Biochemist: The target is the sugar phosphatase YfbT from Microbacterium: MPKLSHVRSGDSWEFRQAGLLFDCDGVLVDSVLAAAPAWDAWARRHAPSFDFLRDAPHGKRPSEVVGGLVGREAAEEATAELIALEIEAAVHTREIVGASRLVGALPRDLWAVVTSSNRAVALARLRSSGVPLPPTLVAAEDVSRGKPEPDPYVLGAYLLARSAEDCIVFEDSVPGIRSARAAGAGFVVGVGPGSAAGDPDLVVPDLGCVRWRAGALVVEATGAPG

The starting binder is this nanobody, numbered sequentially along its chain: DVQLVESGGGLVQAGGSLRVSCAASGRTFSIKNMGWFRQAPGKEREFVAAIIWAIGITYYADSVKGRFTISRDSAKNTVYLQMNSLKPEDTAVYYCAASTEVLQGEQLTAGKFDYWGQGTQVTVSS

Predicted structure:
Amino acid sequence: MPKLSHVRSGDSWEFRQAGLLFDCDGVLVDSVLAAAPAWDAWARRHAPSFDFLRDAPHGKRPSEVVGGLVGREAAEEATAELIALEIEAAVHTREIVGASRLVGALPRDLWAVVTSSNRAVALARLRSSGVPLPPTLVAAEDVSRGKPEPDPYVLGAYLLARSAEDCIVFEDSVPGIRSARAAGAGFVVGVGPGSAAGDPDLVVPDLGCVRWRAGALVVEATGAPG
Amino acid sequence: DVQLVESGGGLVQAGGSLRVSCAASGRTFSIKNMGWFRQAPGKEREFVAAIIWAIGITYYADSVKGRFTISRDSAKNTVYLQMNSLKPEDTAVYYCAASTEVLQGEQLTAGKFDYWGQGTQVTVSS
């Protein structure tokens, strides 16, 4: 197999023959307006000192976060309540700039979504934001070990008939970037300025600078630091 | 055109350990998942553990997490189930199963597996 290749010309990166693995929240959808009120309502009953914007480790599965807050014995029921609230709140989800244009242009066998969200929540958020549903989805339920373990990205790559070293991962969170690295991802694009903390190969503000053209993924990192 | 042969079953005292194995032969290149199910008398066959063959990702039933470990030896086309801290309720016929499709999470049900072994008896005495 040829190794993942790219051409760099100044602020432009071009990749051919790479599989594309996208995180969902913070990468394809902006779910903060949906997630914050759901978790806030949940926390009033189950963890009153928890504040989503301050405390939620992005990129981890809800069951793991909940388990740390309420203890293992209560975690299953408390997680089910949170999931129901997240589905209801999904109507507030918005697209990340450029997401629909990018993934709508991709060949179906080239890309997957790899998310720590439960499947139903991820689908509700994608539908509400208008982002095309992925042909392949790895959700919280699909792995025994979630991010930062390599399992989600190893599985995502495998479902695209690739190894992770032949894939580009788009991530916004430290656990997600660590998961991609542990999986052996060929390249990691951090989405949003907070992704820099995970030390990705490249940081972009959103997907507005990422395009599919003439059989190649093109990243134009023209967003000068602010 | 895939044959699965289990071995390693037997009688063991509660708290003990046992390792069962399943060797695959025939058109093994088509196998995507291998796993273990078990069936106690009067009960339905239930999922125990599975592995995605190519990448080694594993799944376990809640009742066995932390006690059982599934693993593979690709050179021998063999899957193993190491069973520790055995309980009398683990007594069952253990069946090796294989699927030609990648199965993950809640898809790991008996109806999704294409090939089955004859089973091996595991008996845990008190």

Where do they meet?

Structural biologist: On a mostly helical patch of the target, where Val154, Leu155, Tyr158 and Leu159 offer hydrophobic surface near the acidic Glu141, Asp142 and Asp151, with Val143 and Ser144 in a loop. The nanobody reaches it through CDR2 and CDR3. Every structure and binding outcome here is computed by a prediction model, not measured.

Biochemist: The binder's Gly105, in CDR3, only grazes the target's Glu141. Is G105E a predicted gain, loss or wash?

Structural biologist: A loss, and the variant has no reliable pose. A carboxylate near Glu141 may be repelled, or the loop may need glycine's flexibility. The starting design remains the incumbent.

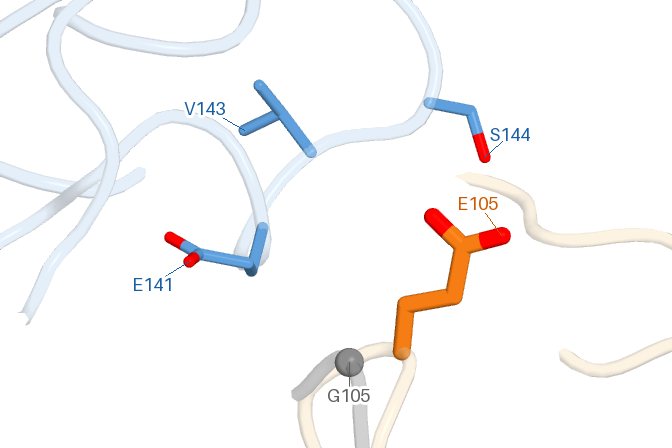
G105E near the target's Glu141, Val143 and Ser144, with the old side chain gray, the new one orange and target residues blue. Dashes in these pictures mark polar contacts in a single prediction; the text counts only contacts that most of the models share.

Biochemist: In CDR2, Ile57 rests against the target's Asp151, Val154 and Leu155, while Thr109 in CDR3 has no steady contact. Is I57T+T109K likely to make the binder stickier?

Structural biologist: No, likely far less sticky, with no dependable pose. Smaller, polar threonine may cover that valine and leucine poorly, though Lys109 could share the blame.

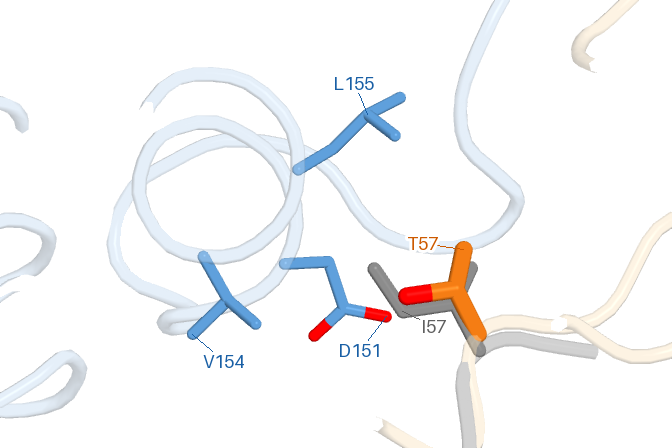
I57T beside the target's Asp151, Val154 and Leu155.

Biochemist: Lys32 in CDR1 brushes the target's Tyr158. Tyr59 in CDR2 lies against the target's Asp142 and hydrogen-bonds to its backbone. Is K32H+Y59G harmful or helpful?

Structural biologist: Neither, by prediction, so the incumbent stays. Gly59 has no steady contact and Ile57 loses Leu155, but His32 forms a hydrogen bond to Tyr158. The gain may offset the losses.

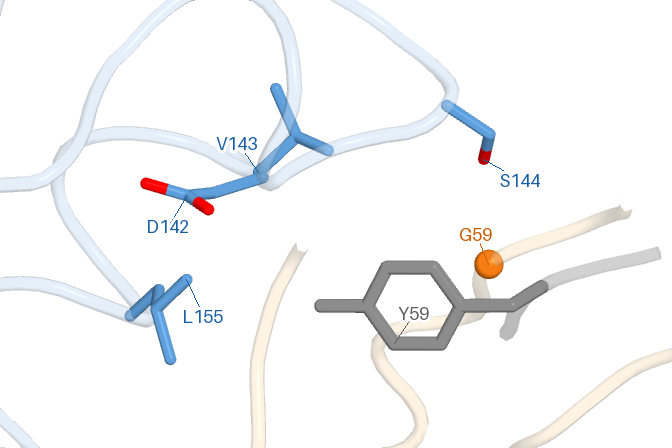
Y59G with the target's Asp142, Val143, Ser144 and Leu155.

Biochemist: Thr100 in CDR3 has no stable contact with the target. Does T100I lose or gain affinity relative to the incumbent?

Structural biologist: Neither gain nor loss is predicted. Isoleucine finds no partner either, which probably explains the tolerance. Elsewhere, Tyr59 shifts its packing from the target's Asp142 to Val143, and the binder's Val102 loses Leu159.

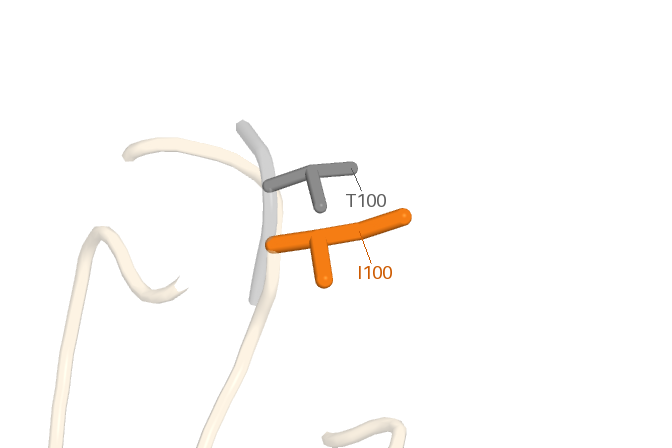
T100I, with no target residue close enough to be drawn.

Biochemist: Ala54 in CDR2 sits against the target's Tyr158, which Lys32 just skims. Does K32R+A54Y make the binder bind better?

Structural biologist: No, it is predicted to bind far worse, and cannot be placed with confidence. An aromatic ring in place of a methyl group might crowd Tyr158, but the arginine could also be responsible.

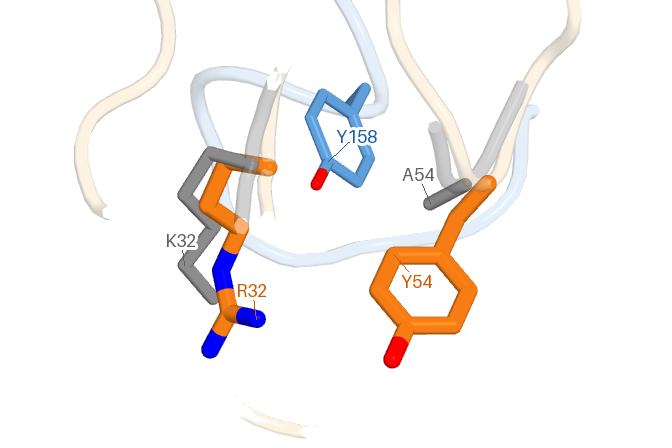
A54Y+K32R around the target's Tyr158.

Biochemist: Thr58 in CDR2 hydrogen-bonds through its backbone to the target's Ser144. If I dropped T58S from the panel, would I miss a better binder?

Structural biologist: No, predicted binding is about the same. Serine keeps the bond, as one might expect of a main-chain interaction. We still have the starting design as incumbent.

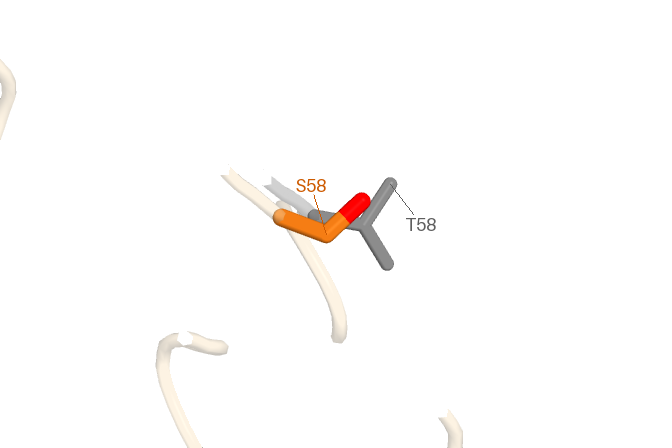
T58S, with no target residue near enough to show.

Biochemist: Back to Ile57, lying across the target's Asp151, Val154 and Leu155. I57M: gain, loss or wash?

Structural biologist: A predicted gain, making this the new incumbent. Methionine touches the same residues, while Tyr59 stops packing against Asp142, so the contacts alone don't explain it. Perhaps a flexible, unbranched hydrophobic chain fits the helix more snugly.

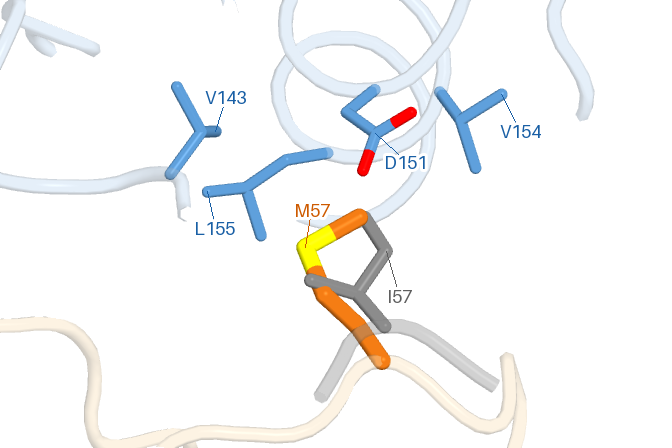
I57M with the target's Val143, Asp151, Val154 and Leu155.

Biochemist: Thr58 has its backbone bond to Ser144, and Lys112 in CDR3 makes no lasting target contact. Is T58V+K112R likely to be stickier than the I57M design?

Structural biologist: No, likely unchanged, so neither substitution is kept. Val58 preserves the bond, Arg112 finds no partner, and Tyr59 settles against Asp142 again. Position 58 seems not to need a hydroxyl.

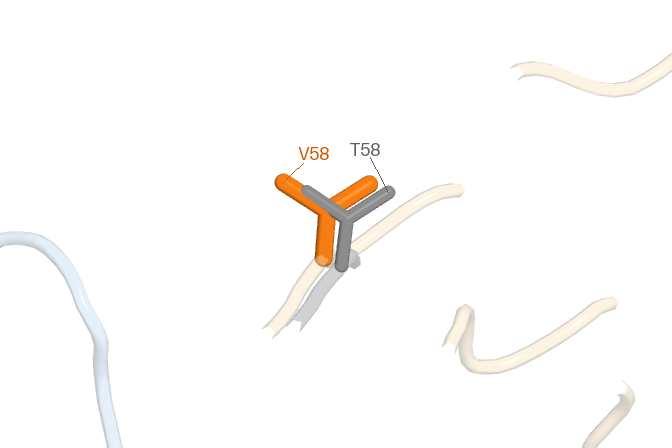
T58V, with no target residue within drawing range.

Biochemist: In the incumbent, Tyr59 hydrogen-bonds to the backbone of the target's Asp142. Harmful or helpful: Y59F?

Structural biologist: Harmful, the predictions say. Phenylalanine leans on the target's Val143, but the hydrogen bond is gone, suggesting that the hydroxyl is what makes a ring worthwhile here. Glycine also lacked that bond without a net cost, though it came with His32, which may have compensated.

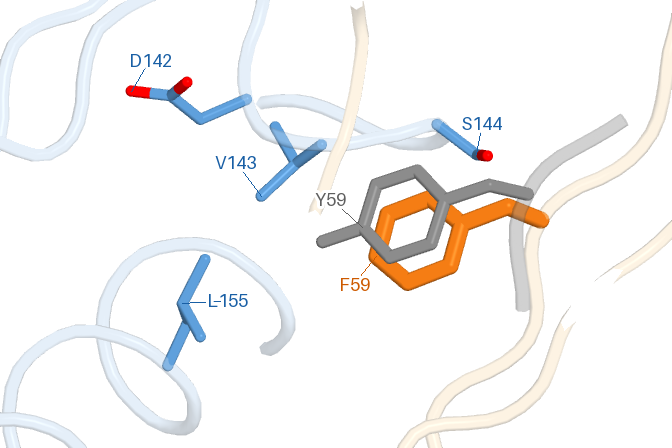
Y59F with the target's Asp142, Val143, Ser144 and Leu155.

Biochemist: Val102 in CDR3 nestles against the target's Tyr158 and Leu159, and Thr58 bonds to Ser144. Does T58I+V102P gain or lose affinity?

Structural biologist: It loses predicted affinity. Pro102 keeps Tyr158 but not Leu159, and Ile58 hardly reaches Ser144. Proline may constrain the loop, or the bulkier isoleucine may displace the backbone. Neither lost contact is a sure cause, since the Leu159 contact also vanished with T100I at no evident cost.

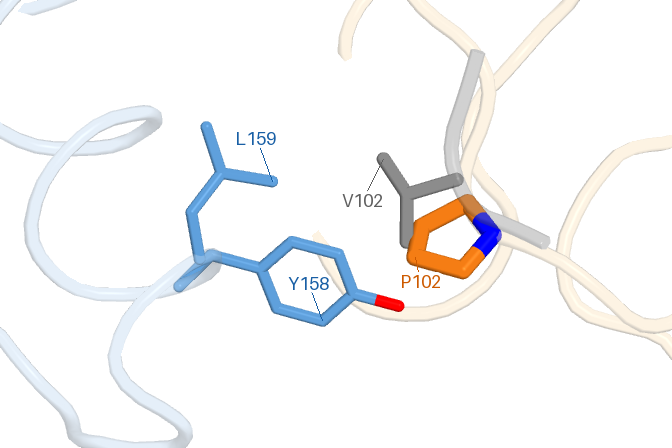
V102P beside the target's Tyr158 and Leu159.

Biochemist: Gln104 in CDR3 now touches the target's Asp142 and Leu155, and Thr58 still has its Ser144 bond. Does T58V+Q104T improve binding?

Structural biologist: Yes, predicted binding goes up by a large margin, and both substitutions enter the incumbent. Thr104 keeps the packing and adds a hydrogen bond to Asp142. Val58 retains the backbone bond, and Tyr59 regains its packing on Asp142. Since T58V made little difference alongside K112R, Q104T is the likelier cause. Threonine's short chain offers a hydroxyl for aspartate and a methyl for leucine.

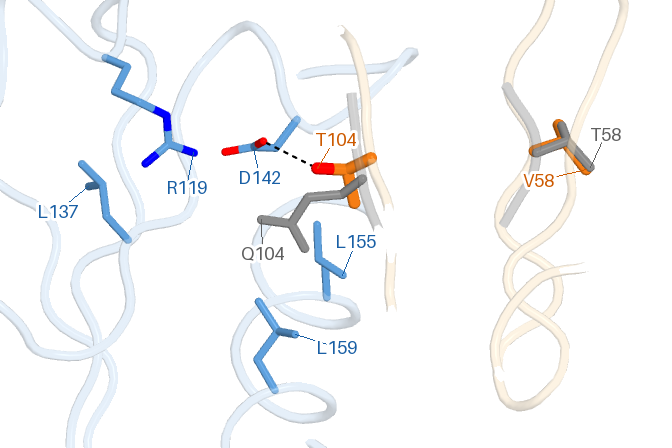
Q104T+T58V with the target's Arg119, Leu137, Asp142, Leu155 and Leu159.

Biochemist: Ala54 lies against the target's Tyr158, and Thr109 has no steady partner. I'm tempted to drop A54E+T109I. Would that mean missing a better binder?

Structural biologist: Yes, keep it; it is predicted to bind better and becomes the incumbent. Glu54 packs against Tyr158 and hydrogen-bonds to it, while Ile109 makes no steady contact. Val58 loses its Ser144 bond, so that seems dispensable. A slender, flexible acid may suit Tyr158 where a second ring might not, although the two substitutions are never separated.

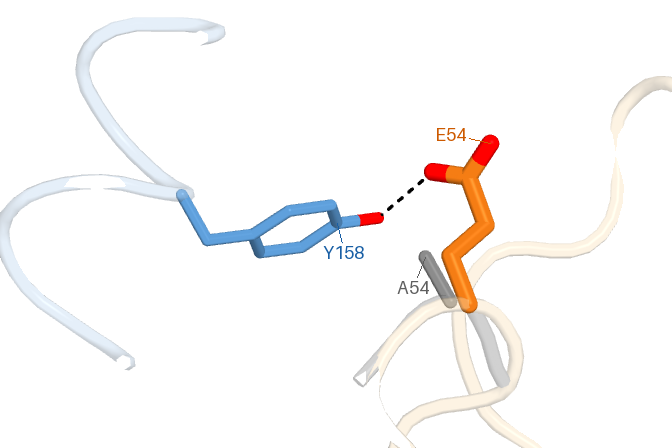
A54E beside the target's Tyr158.

Biochemist: In CDR2, Ile52 presses on the target's Tyr158, and Ile55 on Val154 and Tyr158. Is I52A+I55T a gain, loss or wash?

Structural biologist: A large predicted loss, with no trustworthy pose. Both substitutions shrink hydrophobic side chains, and threonine adds polarity, so they plausibly strip the cover from Tyr158 and Val154. Their shares can't be told apart.

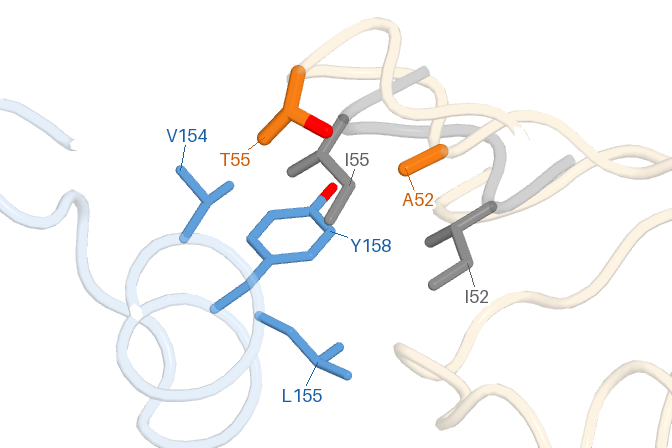
I55T+I52A with the target's Val154, Leu155 and Tyr158.

Biochemist: Glu54 packs against and hydrogen-bonds to Tyr158, while Ile55 covers Val154 and Tyr158. Is E54R+I55T likely to make the binder stickier?

Structural biologist: No, likely far less sticky, and the pose is again uncertain. Arginine reverses the charge, possibly unwelcome with the target's Arg162 nearby. But I55T appears in both this variant and the preceding one, so it could account for the decline by itself.

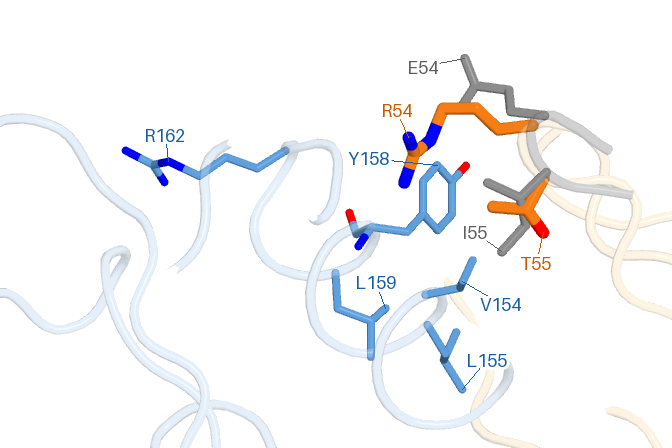
E54R+I55T laid onto the earlier design's pose, with the target's Val154, Leu155, Tyr158, Leu159 and Arg162.

Biochemist: Which design comes out best overall?

Structural biologist: The one carrying A54E+I57M+T58V+Q104T+T109I, which has a confidently modelled interface and is predicted to bind far better than the start.

Its sequence is: DVQLVESGGGLVQAGGSLRVSCAASGRTFSIKNMGWFRQAPGKEREFVAAIIWEIGMVYYADSVKGRFTISRDSAKNTVYLQMNSLKPEDTAVYYCAASTEVLTGEQLIAGKFDYWGQGTQVTVSS

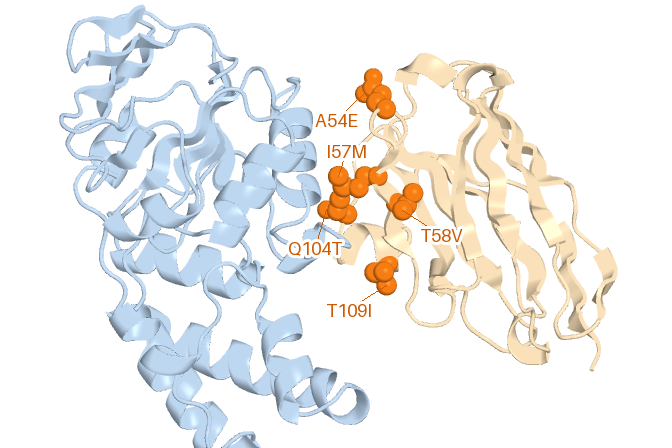
The whole final complex, with the target pale blue, the binder pale orange and side chains that differ from the start as orange spheres.

Biochemist: So what does this target want from a binder?

Structural biologist: The predictions favor hydrophobic cover for the target's Val154, Leu155, Tyr158 and Leu159, supplied by the binder's Ile52, Ile55, Met57 and Val102. Around that, they favor hydrogen-bonding side chains: Glu54 for the target's Tyr158, and Tyr59 and compact Thr104 for its Asp142. Position 58 accepts serine, threonine or valine, and the substitutions tried at 100 and 112 matter little.

They disfavor phenylalanine at 59 and glutamate at 105. With less certainty, because these substitutions come in pairs, they also argue against smaller or polar residues at 52, 55 and 57, tyrosine or arginine at 54, and proline at 102.